# Mutating a minibinder against an archaeal DUF47 family protein

The target was a DUF47 family protein from Archaea.

Target sequence: MIYEKNISLLREKKFFTLFENLAEKAVEAAELLVYLKEDYSKLPQISQELNTLEDEADSVVHQIVQELIYDHSREGEEKADIRYFAHNLDNVVDGVEKAVNRLTFTRVEHKTIPEPVSDFSTAILKASQEIRKAVSCLRNLSTEERTLESCCIRINELENEADKINRKWLRILMTTPLKEPDEFLERVVLKEVVDILEDTMDQCEDVANILDTFRVKKLFFYYESCF

Starting minibinder sequence: MSKEEKKEIIEEIIDKLKKGDLTFEELKELLDKLKKLNEDLNEIIDRVIKIVDEIYEYGGVDAVINFLMGIAQVVEADNEQ

Structure prediction before any mutation:
């Protein structure tokens, strides 16, 4: 039973599945980052796992873009909004991967996760979990509109918390006296990692803003109302 | 430049940093000098150059001296090998 309307509904369901898959990869990336709190000796292995995960997220983005090329029921502006969403959510995965990869550049051996990384990891995990929840709301947006909005508010609050974490650690890293000559290298690496992790939280907030745009523009309401 | 000439310049830089009577512009000149003395550490020193304005903004001259002292001592150790 395939009518043109049924084909469009099947394409919408495929978009939702691809969005949810991409959001799950952001959660998985954040979970790998948080795992470094439990066993920092896994840093090289987790860096490699994150590299693979980022490649997989890129593949999901390519599938979304391919579905948009063949979606003749959607305007170019709506297609651009969906591409922007996919790109920004992929950037969350990429940011986590880049931060962890950067940690492998330090020449000072760490036994445990650096405190700034631990502080950001908690915020990023919570933000990615809220993104996953908000993305799941898109399937039934007319009934889950307030849930989506609440997720976006919580992501914004987490970004505000991350901004406080950023200011705390930049001050510590830039002003605490060096006790050993080679500590300056560790501080430069950690400053770079803190910058990447703060940017990743900014990208989480950007994803929230795009999801709120989907809500306001009612991008998925047509197909939702048919069910 | 000879190994002995580099050693003398590095020691002069370290002595200036210990005295600490330096402006931010003078400190940036010393950072550039340290870069020229050791090509193996250029990438790392370039990273400090990239952020030196932030170091100054957060912790003033004293914070910049602290970082440059760390670099100077690592350059000194590397050049002795």
């Amino acid at each position: 039973m395939i009518y043109e309307k049924n084909i469009s509904l099947l394409r919408e369901k495929k978009f939702f599945t691809l969005f949810e898959n991409l959001a799950e990869k952001a959660v998985e990336a954040a979970e790998l980052l948080v795992y470094l709190k439990e066993d920092y000796s896994k840093l090289p292995q987790i860096s490699q796992e994150l590299n693979t995960l980022e490649d997989e997220a890129d593949s999901v983005v390519h599938q979304i873009v391919q579905e948009l090329i063949y979606d003749h029921s959607r305007e170019g502006e709506e297609k651009a909004d969906i591409r922007y969403f996919a790109h920004n959510l992929d950037n969350v995965v990429d940011g986590v991967e880049k931060a962890v990869n950067r940690l492998t550049f330090t020449r000072v051996e760490h036994k445990t996760i650096p405190e700034p990384v631990s502080d950001f990891s908690t915020a990023i995990l919570k933000a990615s979990q809220e993104i996953r929840k908000a993305v799941s709301c898109l399937r039934n947006l007319s009934t889950e509109e307030r849930t989506l909005e609440s997720c976006c508010i919580r992501i914004n609050e987490l970004e505000n918390e991350a901004d406080k974490i950023n200011r705390k650690w930049l001050r510590i890293l830039m002003t605490t006296p060096l006790k050993e000559p080679d500590e300056f290298l560790e501080r430069v690496v950690l400053k770079e990692v803190v910058d990447i992790l703060e940017d990743t939280m900014d990208q989480c907030e950007d994803v929230a803003n795009i999801l709120d745009t989907f809500r306001v523009k009612k991008l998925f309401f047509y197909y939702e109302s048919c069910f | 430049m000879s190994k002995e000439e580099k050693k003398e310049i590095i020691e002069e830089i370290i002595d200036k940093l210990k005295k600490g009577d330096l402006t931010f512009e003078e400190l940036k000149e010393l950072l550039d000098k340290l870069k020229k003395l050791n090509e193996d550490l250029n990438e790392i020193i370039d990273r400090v150059i990239k952020i030196v304005d932030e170091i100054y903004e957060y912790g003033g001259v004293d914070a910049v001296i602290n970082f440059l002292m760390g670099i100077a001592q690592v350059v000194e150790a590397d050049n002795e090998q």

All structures here were computed, so every effect on binding is a prediction rather than a measurement.

Trial 1. The binder received L41F+E54Q, and the predicted outcome was a steep decline in binding. Both positions lay in the binder's third helix, where L41 had no steady target contact and E54 formed a salt bridge with the target's K191. The variant could not be placed reliably on the target. Glutamine lacks the charge that a salt bridge needs, which may explain the loss, although the bulkier F41 could also have disturbed the binder's fold.

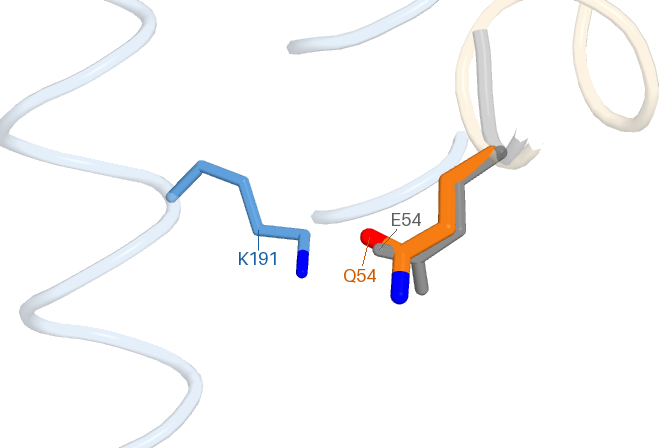
E54Q is overlaid on the parent's pose near the target's K191, with the old side chain gray, the new one orange and target residues blue. These views use one predicted model apiece and draw its polar contacts as dashes; the text counts only contacts that most of the models share.

Trial 2. Relative to the parent sequence, still the starting design, V48A+N66G was predicted to give a far poorer binder. V48 had rested against the target's F184. N66, in the binder's fourth helix, had touched the target's loop residues P177 and L178 and hydrogen-bonded to the L178 backbone. No convincing complex emerged. Both mutations removed side-chain atoms from the interface, and glycine also tends to loosen a helix, so either could have been responsible.

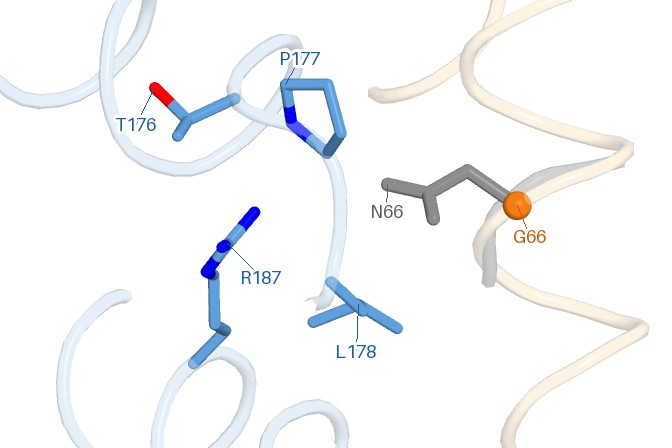
N66G is overlaid on the parent's pose beside target residues P177 and L178.

Trial 3. Modelled binding after R47E+N66Y was much worse than that of the parent sequence. The binder's R47 had lain against the target's V188 and formed a salt bridge with E192, despite the like charge of the target's R102 nearby. With no dependable pose for the variant, the cause had to be inferred. Glutamate might suit R102 but would repel E192, and tyrosine at 66 replaced a small hydrogen-bonding amide with a large ring.

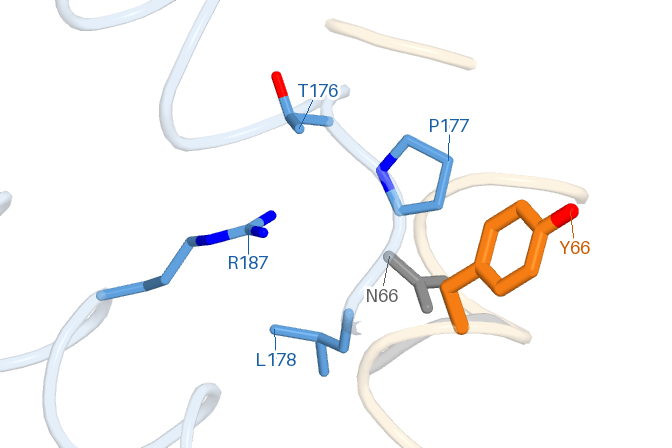
N66Y is overlaid on the parent's pose next to target residues P177 and L178.

Trial 4. Once I51W+N66R was made, the predicted interaction with the target was severely undermined. I51, in the binder's third helix, had sat against the target's M174 and K191. The variant's position on the target was uncertain. Tryptophan may have been too bulky for that space, or the long, charged arginine may have been unable to reproduce the fit of N66 against the target loop.

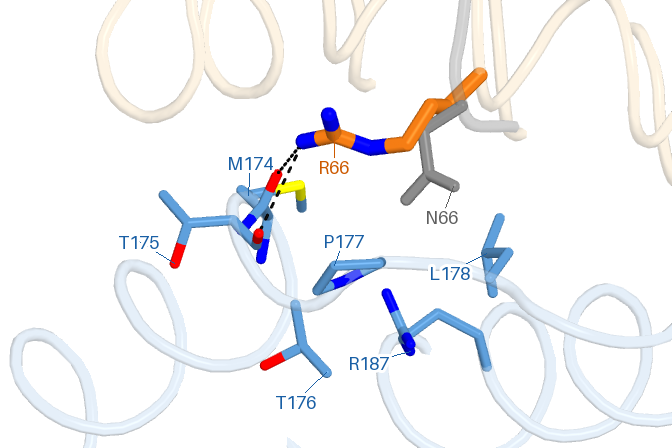
N66R is shown with target residues M174, P177, L178 and R187.

Trial 5. The F67L+V74Y variant was expected to bind far less tightly than the parent sequence. In the binder's fourth helix, F67 had contacted the target's M174 and R187, while V74 had met P181, D182 and F184. No trustworthy arrangement was found for the variant. Leucine gave up a flat aromatic face, which suits methionine and arginine neighbors, but this pairing could not separate that loss from the effect of Y74.

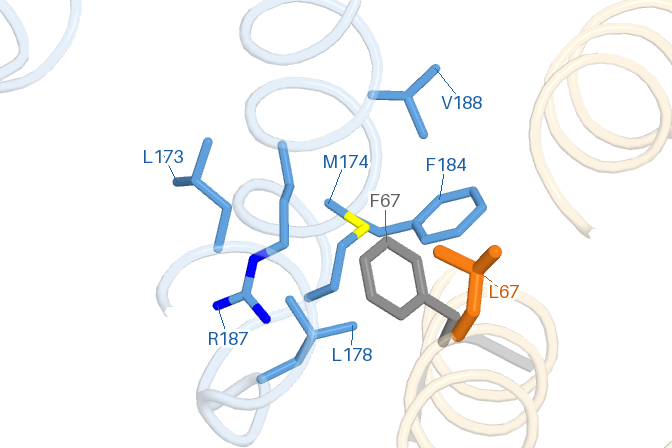
F67L is shown among target residues M174, L178, F184 and R187.

Trial 6. For G70S, the predicted call was much worse. The binder's G70, in the fourth helix, had only grazed the target's L178, P181 and F184, and the serine variant had no well-defined pose. As a lone mutation, it could be held responsible. A plausible reason is that its hydroxyl faced nonpolar side chains, which offer no hydrogen bonds to replace those lost with water.

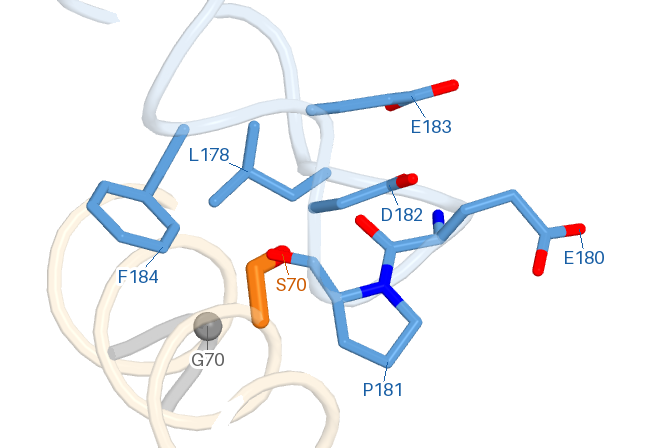
G70S is overlaid on the parent's pose near target residues L178, P181 and F184.

Trial 7. The next change was I44K+Y58Q, and the computed result was a large drop in binding. The binder's I44 had covered the target's F184 and L185, while Y58, farther along the third helix, had spanned L170, R171 and M174. The variant failed to settle into a clear binding position. A charge beside a hydrophobic patch and the loss of a broad ring were both plausible costs.

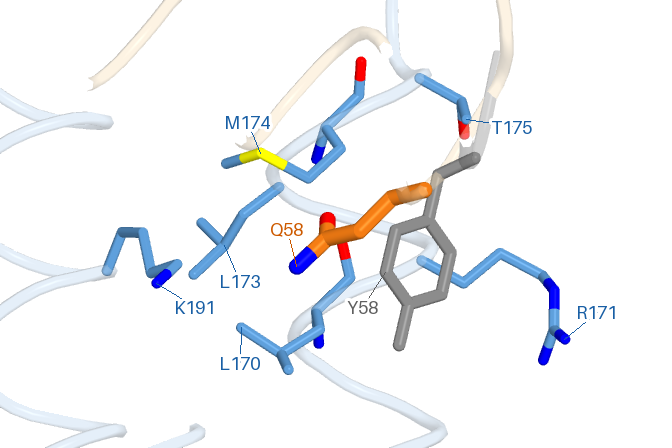
Y58Q is overlaid on the parent's pose by target residues L170, R171 and M174.

Trial 8. Compared with the parent sequence, G70A gave a better predicted binder. Where glycine had scarcely reached the target, the alanine methyl group nestled against L178 and P181. The binder's I44 also gained contact with the target's V188, and F67 with L178, while I51 lost M174 and N66 stopped packing against L178. Together with the serine result, this suggested that position 70 favored a small nonpolar group, and alanine may also have steadied the helix. G70A was carried forward into the parent sequence.

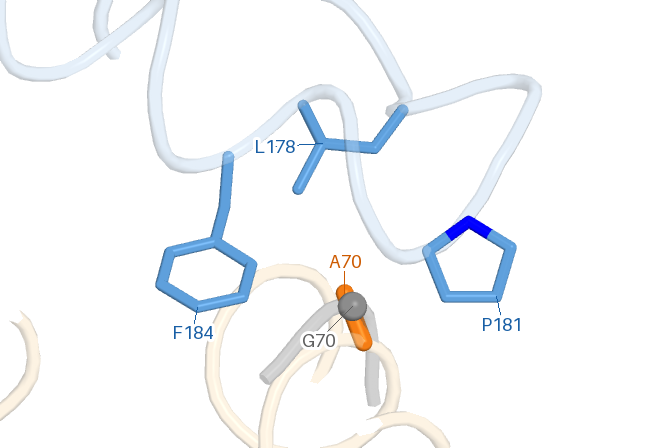
G70A is shown with target residues L178, P181 and F184.

Trial 9. Predicted binding after I51V+I71W fell far below that of the parent sequence. The binder's I51 had by now touched only the target's K191, and I71, in the fourth helix, had leaned on F184. The modelled complex was too uncertain to show new contacts. Valine shortened the reach of position 51, while tryptophan may have crowded F184.

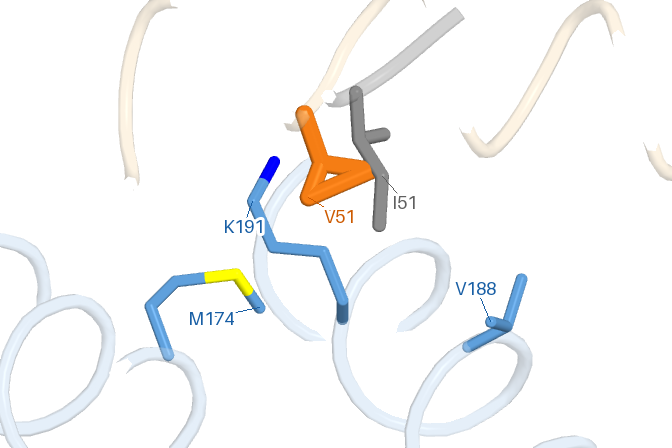
I51V is shown near target residues M174, V188 and K191.

Trial 10. With V48I+Y58F in place, the modelled interaction was badly weakened. Both mutations look conservative, adding one carbon to the binder where it met the target's F184 and removing a hydroxyl near L170, R171 and M174. Yet no reliable pose remained. The parent's contacts did not explain so large an effect, and it could not be assigned to either mutation.

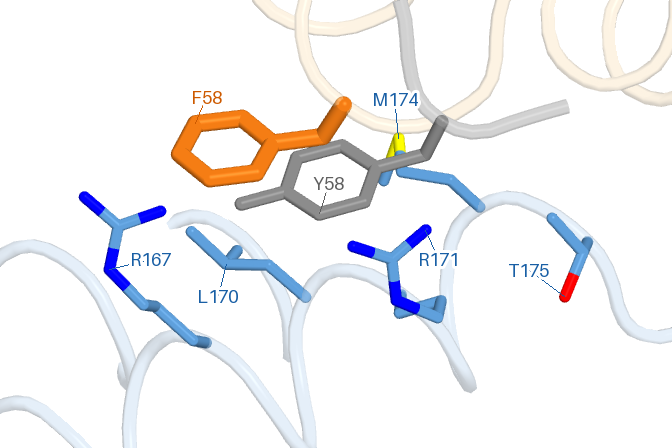
Y58F is shown with target residues L170, R171 and M174.

Trial 11. The I51M+V74Y variant was expected to bind more tightly than the parent sequence. The binder's M51 reached the target's M174 and V188 as well as K191, and Y74 added D182 and L185 to the P181 and F184 that valine had touched. The binder's R47 and N66 gained packing against the target's E192 and L178, respectively, whereas V48 lost F184 and F67 lost M174. Flexible methionine and a broad ring probably covered the target more fully, though their contributions were not separated. Since V74Y was acceptable here, suspicion for trial 5 shifted toward F67L, with the caveat that the parent differed. Both mutations were kept.

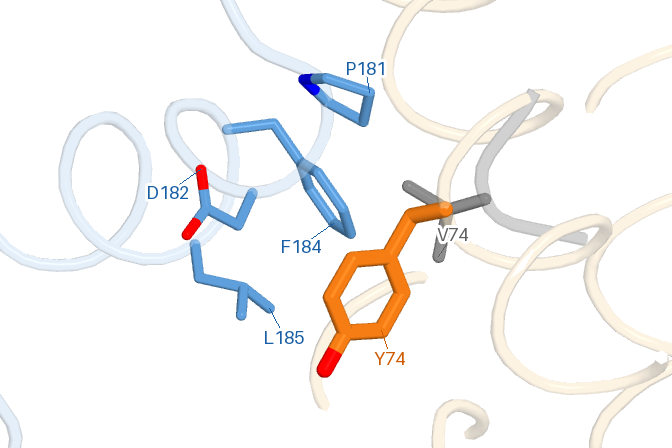
V74Y is shown against target residues P181, D182, F184 and L185.

Trial 12. For M51F+I55W, the prediction was much worse binding. The binder's M51 and I55, one helical turn apart, had both touched the target's M174. The variant had no credible placement, perhaps because two large, rigid rings could not share that space. An aromatic residue at 51 had also accompanied the decline in trial 4, again alongside a second mutation.

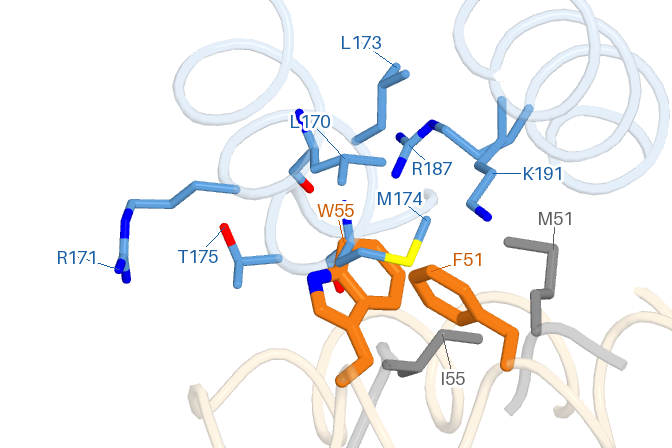
M51F+I55W is overlaid on the parent's pose around target residues M174 and K191.

Trial 13. The binder was given E39P+Q73K, and predicted binding improved. Position 39, in the binder's third helix, had no steady target contact before or after. In the fourth helix, K73 touched the target's P181 just as glutamine had. The binder's R47 lost its packing against the target's E192 but kept the salt bridge. These contacts did not explain the gain, although a stiffer backbone or a more positive net charge might have contributed. Both mutations joined the parent sequence.

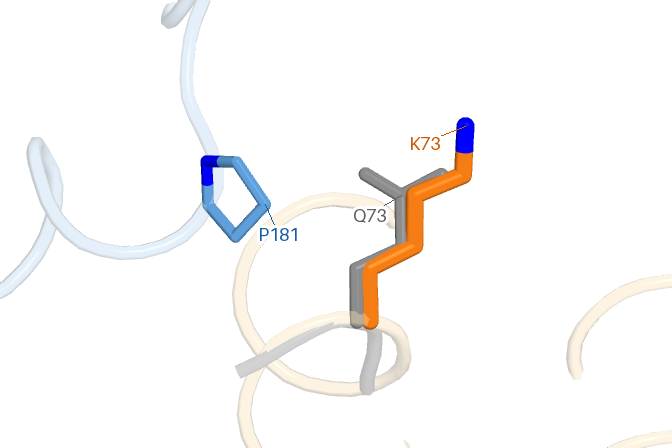
Q73K is shown beside the target's P181.

Trial 14. Relative to the parent sequence, I44Q+I49K gave a roughly equivalent binder in the predictions. The binder's Q44 still touched the target's L185 but lost F184 and V188, and position 49 had no steady contact as either residue. The binder's R47 and E54 gained packing against the target's E192 and M174, respectively, which may have compensated. Position 44 thus appeared to tolerate a neutral polar side chain. Neither mutation was kept.

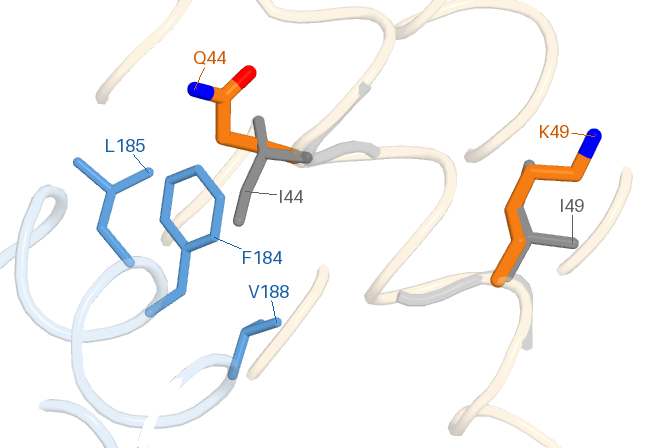
I44Q+I49K is shown with target residues F184, L185 and V188.

Trial 15. Computed binding after N66S+Y74L was far worse than that of the parent sequence. The binder's S66 kept the hydrogen bond to the target's L178 backbone but no longer packed against P177 or L178. L74 retained the target's P181 and F184 but lost D182 and L185. Elsewhere, the binder's M51 lost M174, and A70 and K73 both lost P181, although R47 gained packing with E192 and F67 with F184. The smaller side chains seemed to loosen the fit, and the hydrogen bond was not enough to preserve it.

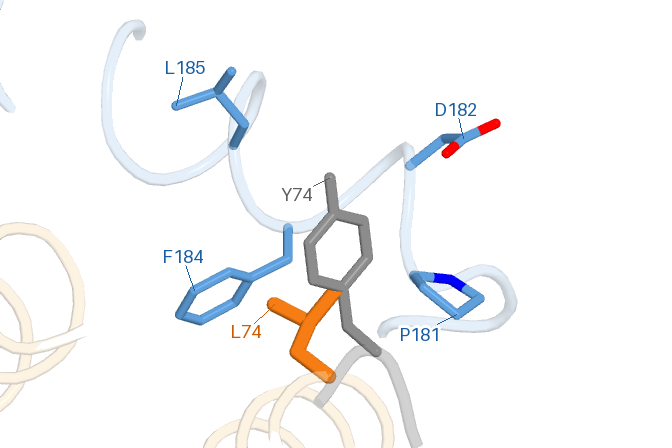
Y74L is shown with target residues P181, D182, F184 and L185.

Trial 16. Once A77Q was made, the predicted interaction stayed about as in the parent sequence. The binder's A77, in the fourth helix, had no steady target contact, whereas glutamine reached the target's P181. That proline was already flanked by the binder's A70, K73 and Y74, so another contact may have added little. The mutation was not kept.

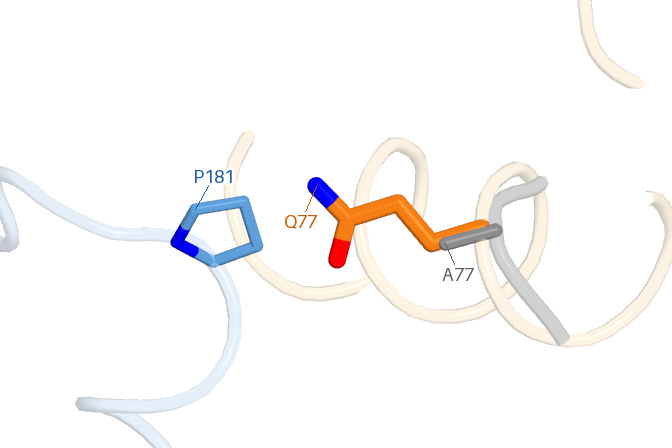
A77Q is shown near the target's P181.

The best design came from trial 13 and carried E39P+I51M+G70A+Q73K+V74Y. It had a confidently modelled interface and was predicted to bind far better than the starting design.

Final sequence: MSKEEKKEIIEEIIDKLKKGDLTFEELKELLDKLKKLNPDLNEIIDRVIKMVDEIYEYGGVDAVINFLMAIAKYVEADNEQ

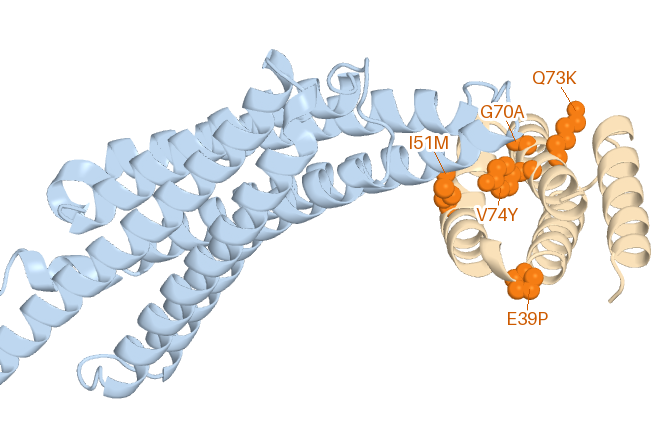
The final complex is shown with the target pale blue, the binder pale orange and the side chains that differ from the start as orange spheres.

For this target, the predictions favored close, largely nonpolar packing from the binder's third and fourth helices. In the fourth, they favored alanine at 70 against the target's L178, P181 and F184, the only gain traced to a single mutation, and a broad tyrosine at 74 reaching D182 and L185. That helix also retained N66 for packing and hydrogen bonding at the target loop, aromatic F67 by L178 and R187, and aliphatic I71 on F184. In the third helix, the preferred design had flexible M51 among the target's M174, V188 and K191, with I55 and Y58 also covering M174. R47 and E54 supplied opposite charges to the target's E192 and K191. Binder positions 44, 49 and 77 seemed more forgiving, and the benefit of P39 with K73 remained unexplained.

The clearest thing to avoid was serine at 70. The predictions also disfavored variants that replaced N66, broke either salt bridge, put large rings at 51, 55 or 71, or altered V48, Y58 or F67. Those warnings all came from paired mutations, so each is less certain for any one position.